The starting design is a nanobody directed at a DUF6894 domain-containing protein from Bradyrhizobium erythrophlei.

Target: MQKFFFDMKDGVPLRDSVGLEFKTNADAIAHCKVLAQHFRDESLRDDQDLEISVVNALGREIHRQFVHRE

Starting nanobody, numbered sequentially along the chain: QVQLVESGGGLAQAGGSLRLSCAASGRTFRSKIMAWFRQPPGKEREFVAAGTSSMRATYYADSVKGRFTISRDNAKNTVYLQMNSLKPEDTAVYYCAAMDVTRYYPNMKYNYWGQGTQVTVSS

In silico complex, binder last:
């Protein structure tokens, strides 16, 4: 099990201080896609630049994606 | 506050199927990410599946992909885990969990947990 953090940015960076445990990077990245869809479903008009970063326990970003654009 | 109650566990043979249910209570059930975790004997609890409230996005651990399906019945406030092609290594206590997701305090934590339901798969 490894801990991964899901930091957010919407102009201002917001760090995930808790994190979630997954066996693999692929599992954490898959969970990031669920988070992105959750925020798309909530559809707030002022979050068009919302971005999620998946960061491992060593502080390395292993994945990054915009919620509303590619 | 959300309460989660699992049901549907039991004994199955390898190759068989079980359907787990997670009944949720609370007015904010629709705004949560729902997930299933499991704890095999002598091992740490591990992720199994997750889905958005709409189930438009779902994810599965590699070990269950293609065999397990997470789904939801909004009218019953219930999340399901359909488990097909069961293997002895699927033996575990299965937990339903829910996460409040907010961009203002991004604490990625499953805040609500059921008490678990035992699944035992014999060869």
């Amino acid at each position: 099990m490894q801990k991964f953090f899901f930091d957010m940015k919407d102009g201002v960076p917001l760090r995930d201080s808790v994190g979630l445990e997954f066996k693999t990077n692929a599992d954490a990245i898959a969970h990031c896609k669920v988070l992105a869809q959750h925020f798309r479903d909530e559809s707030l008009r002022d979050d068009q630049d919302l971005e999620i970063s998946v960061v491992n326990a060593l502080g390395r970003e292993i994945h990054r994606q915009f919620v509303h654009r590619e | 506050q959300v309460q989660l109650v699992e049901s549907g566990g039991g004994l199955a043979q390898a190759g068989g199927s079980l359907r787990l249910s997670c009944a949720a209570s609370g007015r904010t059930f629709r705004s949560k990410i729902m997930a299933w975790f499991r704890q095999p004997p002598g091992k740490e609890r591990e992720f199994v599946a997750a889905g958005t409230s709409s189930m438009r996005a779902t994810y599965y651990a590699d070990s269950v992909k293609g065999r397990f399906t997470i789904s939801r019945d909004n009218a019953k406030n219930t999340v399901y885990l359909q488990m097909n092609s069961l293997k002895p290594e699927d033996t575990a206590v299965y937990y339903c969990a829910a996460m409040d997701v907010t961009r203002y305090y991004p604490n990625m934590k499953y805040n609500y947990w059921g008490q678990g339901t035992q699944v035992t798969v014999s060869s």

All structures and outcomes here are computed predictions, not experimental results. The binder's CDR1 and CDR2 rest against the target helix bearing V34, Q37, H38 and D41. CDR3 covers a hydrophobic patch formed by target F6, M8, L20, L35 and F39, and framework residues lie near target F22 and K23.

## Round 1: Y59W

Y59, in CDR2, rests on target A30 and V34. If Y59W is introduced, the predicted verdict for binding is impairment. Tryptophan touches target D27 and A30 but leaves V34, and binder Y110 loses its hydrogen bond to target H31. The larger ring probably crowds the site.

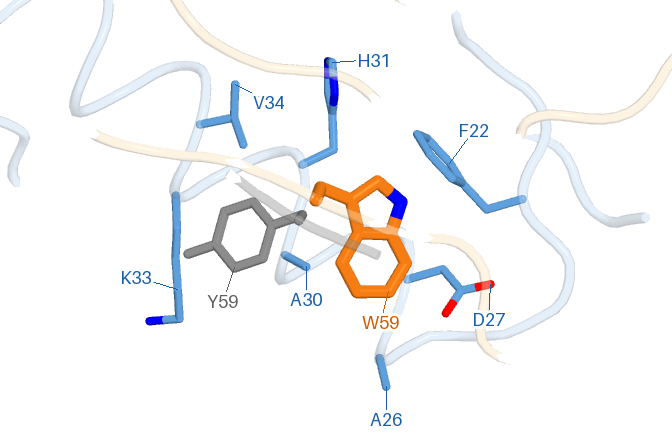
Y59W near target D27, A30 and V34, with the old side chain gray, the new one orange and target residues blue. The close-ups each come from a single predicted structure, whose polar contacts are dashed; the text counts only contacts that most of the models share.

## Round 2: R30S + M55G

Neither R30 in CDR1 nor M55 in CDR2 holds a steady target contact. The change seems to do nothing to predicted binding, and is not kept. Both replacements also stay clear of the target, which likely explains the indifference.

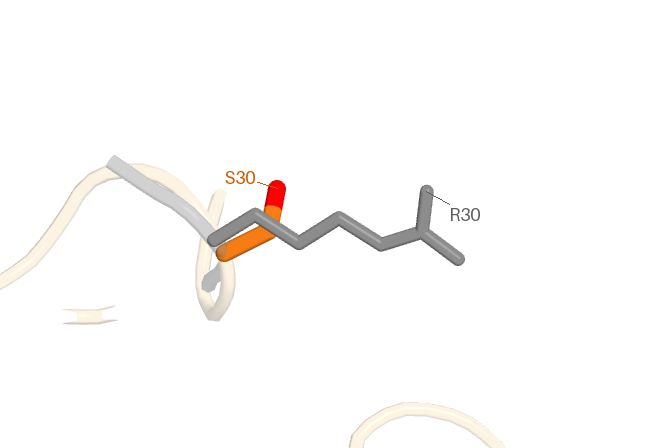
R30S, with no target residue close enough to draw.

## Round 3: I33N + M99Y

I33 in CDR1 sits against target V34, L35 and H38, and M99 in CDR3 against L20. The double mutation severely compromises predicted affinity. The complex can no longer be modelled reliably. A polar amide on a hydrophobic surface and a bulky ring in place of flexible methionine are both plausible causes.

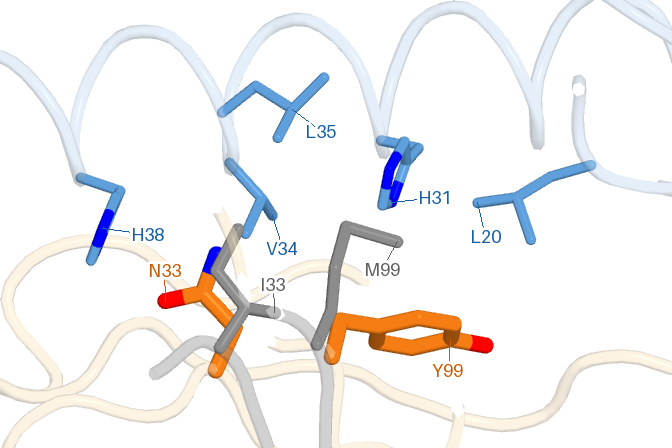
I33N + M99Y near target L20, V34, L35 and H38.

## Round 4: S54N + N107K

S54 in CDR2 hydrogen-bonds to target D41, while N107 in CDR3 hydrogen-bonds to S17 and touches V18. For the binder carrying both edits, modelled association is favored, making it the new running best. N54 keeps the D41 bond and K107 retains only V18. Binder P106 gains a backbone hydrogen bond with target S17, and binder R103 reaches target M8. CDR3 may be better seated, though neither edit can be credited alone.

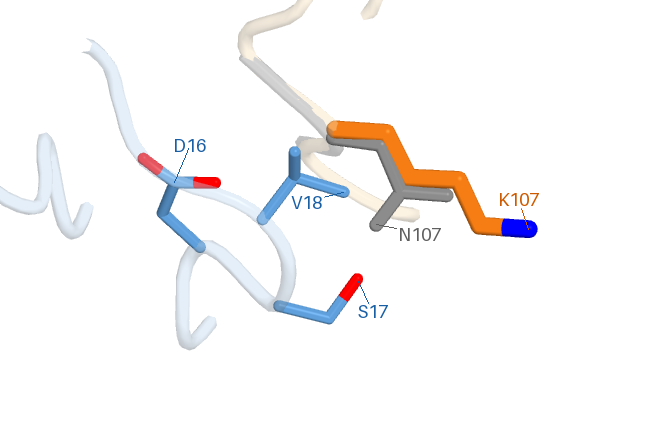
N107K beside target D16, S17 and V18.

## Round 5: R103T + K109S

In CDR3, R103 lies along target M8, F39, L44 and D47, forming salt bridges with E42 and D47. K109 only grazes target V18 and L20. Built from the running best, this variant is predicted to be the weaker binder. S109 touches V18, but T103 has no steady partner. Losing a long, positive side chain beside acidic residues is the likelier cause.

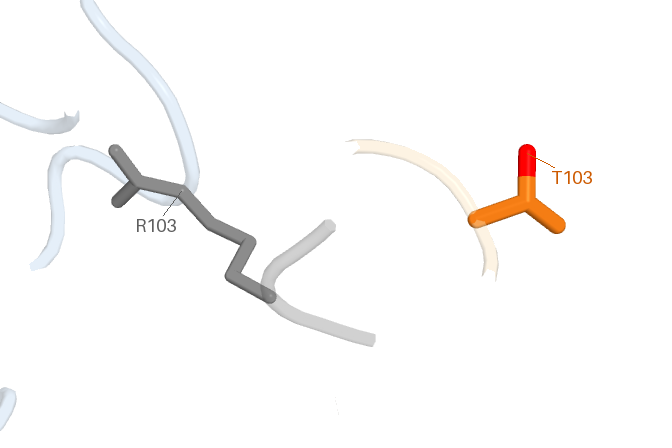
R103T, with the old binder laid onto the new pose and no target residue close enough to draw.

## Round 6: N54D

N54 hydrogen-bonds to target D41. For N54D, we'd expect weaker binding than the running best's. Aspartate has nearly the same shape, but replaces a hydrogen-bond donor with a negative charge close to D41, so repulsion is the natural explanation.

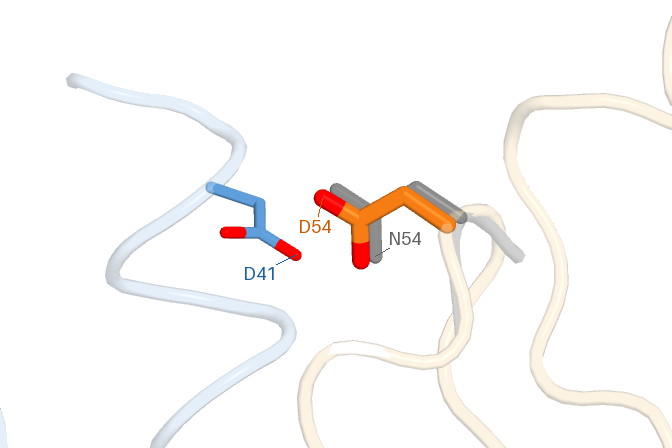
N54D beside target D41.

## Round 7: P106D

P106, in CDR3, nestles against target M8, L14, R15 and D16, and its backbone bonds to that of S17. If P106D is introduced, the predicted verdict is severe impairment. Aspartate finds no steady contact, and binder R103 loses target M8, F39 and its E42 salt bridge. A carboxylate probably suits neither the nonpolar surface nor the nearby D16.

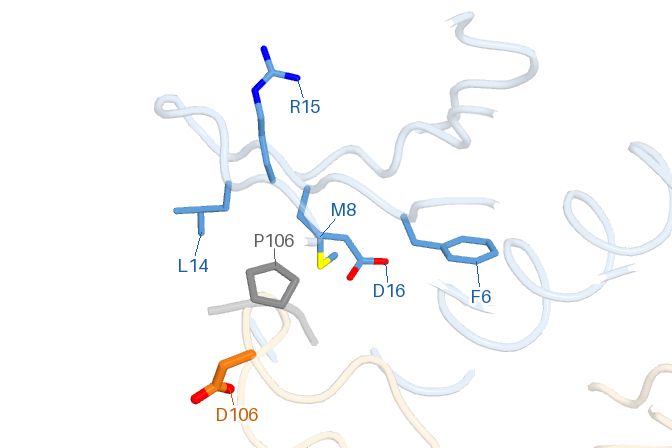
P106D near target M8, L14, R15 and D16.

## Round 8: I33W + M108T

I33 touches target V34, L35 and H38. M108, in CDR3, contacts F6, D16, L20 and L35, with a backbone hydrogen bond to D16. The change seems to hurt predicted binding badly. W33 adds target H31, and T108 adds G19 and another bond to D16, but loses L35. Binder T52 and R56 also leave target Q37. Tryptophan may wedge the surfaces apart, or threonine may underfill the hydrophobic patch.

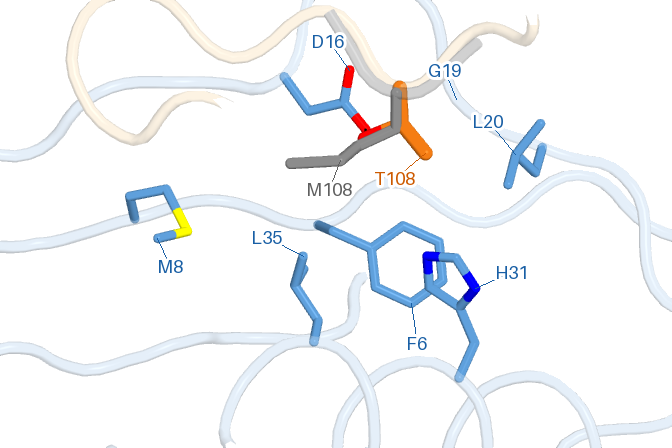
M108T among target F6, D16, G19, L20 and L35.

## Round 9: N54H

N54 still hydrogen-bonds to target D41. The N54H mutation boosts predicted affinity and joins the running best. Histidine only brushes D41. Elsewhere, binder Y59 and M99 gain contacts with target H31, while salt bridges to target K23 and E42 lapse. The contacts do not clearly explain the gain, but a hydrogen bond from position 54 appears dispensable.

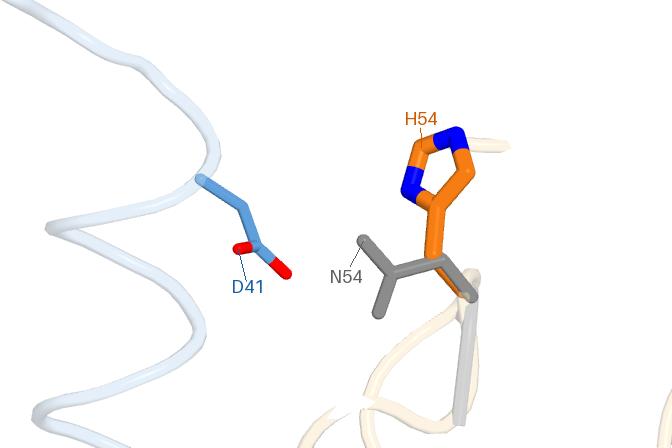
N54H beside target D41.

## Round 10: G51A + T52I

In CDR2, G51 skims target V34, and T52 meets V34, Q37 and H38. For the binder carrying both edits, modelled association is strongly disfavored relative to the running best. I52 keeps the same partners and A51 has none, while binder Y59 loses target F22 and H31. Added bulk may shift the loop, though either edit could be responsible.

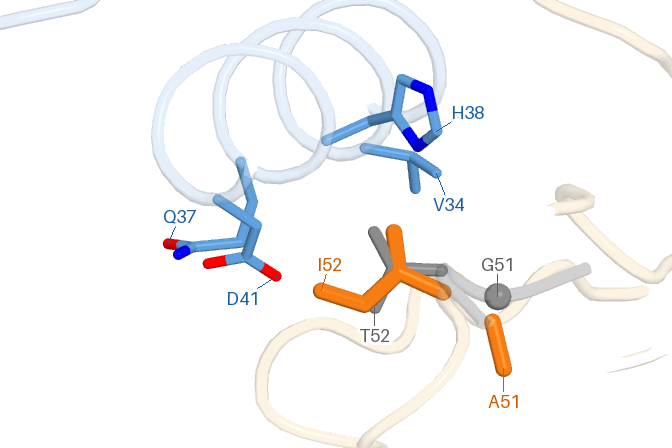
G51A + T52I near target V34, Q37 and H38.

## Round 11: Y59G

Y59 now touches target F22, A30, H31 and V34, and hydrogen-bonds to H31. Built from the running best, the Y59G variant is predicted to be the stronger binder and takes its place. Glycine makes only glancing contact with A30 and V34, while binder I33 gains contact with target H38 and binder E44 with target M1. Given the tryptophan result, a ring here probably hinders close approach despite its many contacts.

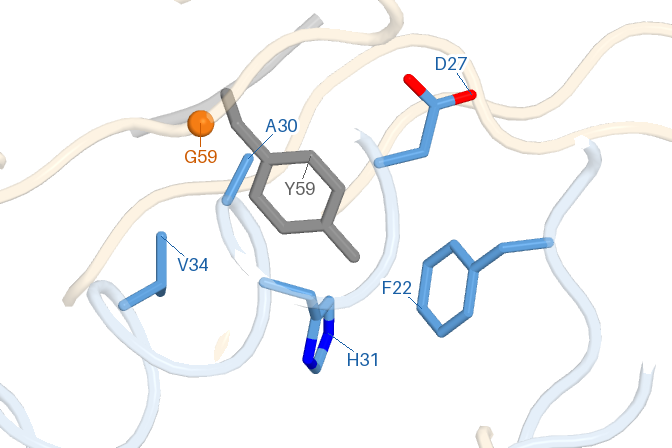
Y59G near target F22, A30, H31 and V34.

## Round 12: R103K + Y104F

R103 contacts target F39 and L44 and pairs with E42 and D47, while Y104 just reaches L14. For this variant, we'd expect binding on par with the running best's, so it is not kept. K103 retains F39 and the D47 salt bridge and touches L50, and F104 remains peripheral. Unlike threonine, lysine preserves length and charge, which may suffice.

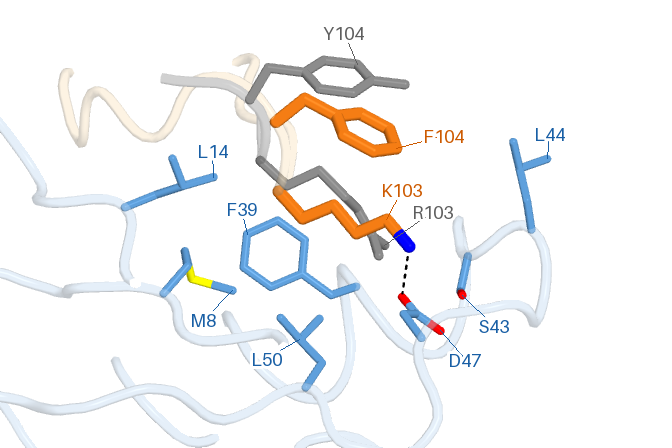
R103K + Y104F near target L14, F39, D47 and L50.

## Round 13: T52D

T52 lies against target V34, Q37 and H38. If T52D is introduced, the predicted verdict is essentially no change, and the running best stays. Aspartate keeps only Q37 and brings a like charge near target D41. The contacts do not explain why this is tolerated here but not at position 54.

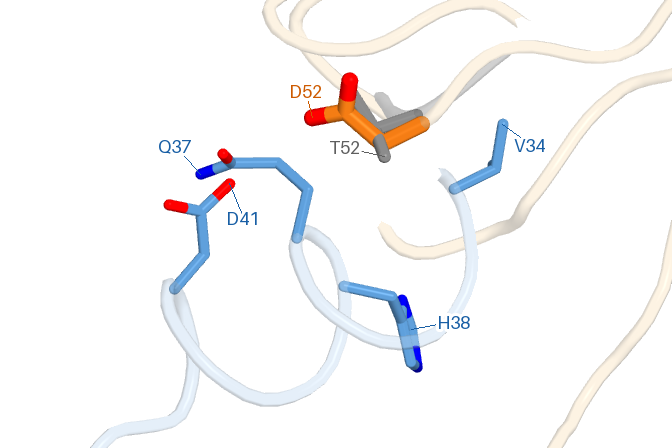
T52D near target V34, Q37, H38 and D41.

## Round 14: V101L + P106Y

V101, in CDR3, touches target L35, H38 and F39, and P106 covers M8 and L14 through D16. The change seems to make little difference to predicted binding, and is not kept. L101 retains only H38. Y106 keeps proline's packing partners, adds F39 and hydrogen-bonds to the F6 backbone, while binder R103 loses target F39 and D47. Gains and losses may cancel.

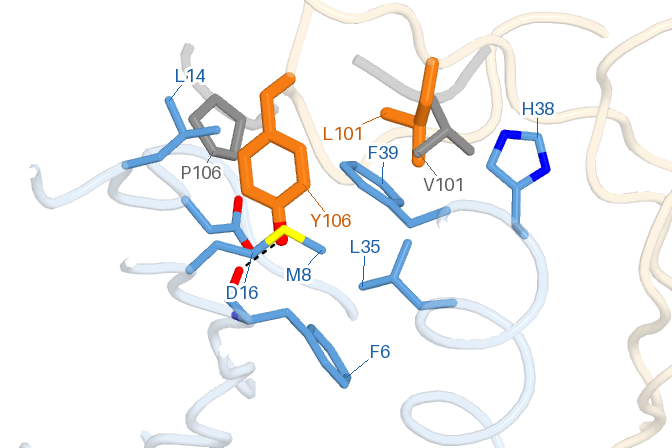
V101L + P106Y near target F6, M8, H38 and F39.

## Round 15: Y110H

Y110, in CDR3, leans on target L20 and hydrogen-bonds to H31. The Y110H mutation sharply compromises predicted affinity. Histidine keeps L20 but loses the hydrogen bond, probably because it lacks tyrosine's reach. Binder F47 also loses target H31.

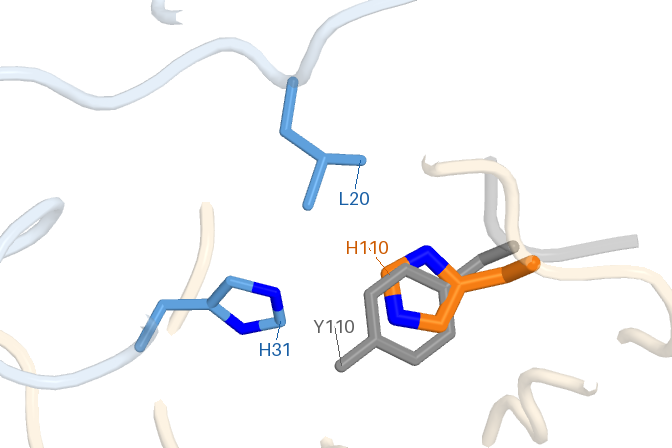
Y110H beside target L20 and H31.

## Round 16: Y110W

The same tyrosine links target L20 and H31. For the binder carrying Y110W, modelled association is strongly disfavored relative to the running best. Tryptophan touches H31 without bonding to it and leaves L20, and binder F47 again loses H31. Aromatic character alone seems insufficient without a well-placed hydroxyl.

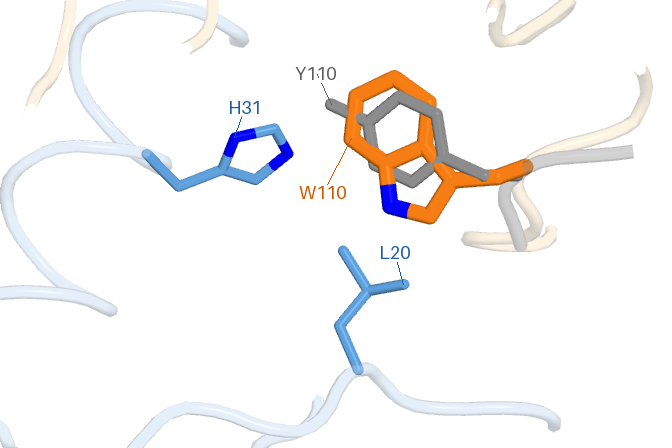
Y110W beside target L20 and H31.

## What the target wants

The best design overall comes from round 11 and carries S54H + Y59G + N107K relative to the start. It is predicted to bind far better, with a confidently modelled interface.

Final nanobody: QVQLVESGGGLAQAGGSLRLSCAASGRTFRSKIMAWFRQPPGKEREFVAAGTSHMRATGYADSVKGRFTISRDNAKNTVYLQMNSLKPEDTAVYYCAAMDVTRYYPKMKYNYWGQGTQVTVSS

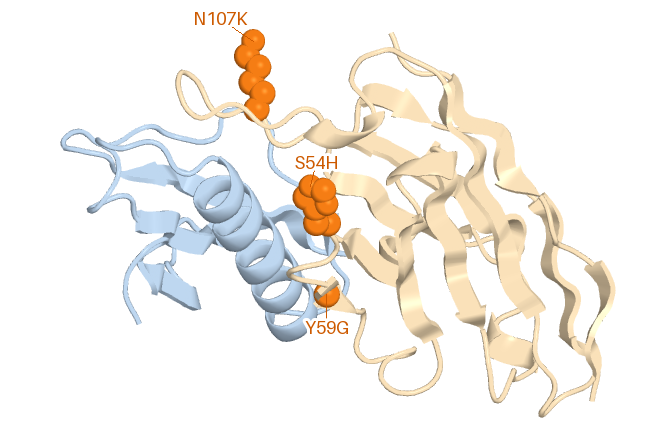
The final complex, with the target pale blue, the binder pale orange and side chains that differ from the start as orange spheres.

The predictions favor a CDR3 that covers the target's hydrophobic patch and engages its polar rim. The clearest preference is tyrosine at binder position 110, spanning target L20 and H31. Position 106 suits proline, or perhaps tyrosine, against target M8 and L14. Paired edits suggest a long, positive side chain at 103 for target D47, and medium-sized hydrophobic residues at 33 and 108 around target L35.

In CDR2, the predictions favor glycine over a large ring at 59, and histidine at 54 beside target D41. Lysine at 107 accompanies a gain but is never tested alone. They argue against aspartate at 54 or 106, histidine or tryptophan at 110, and added bulk at 51 and 52 together.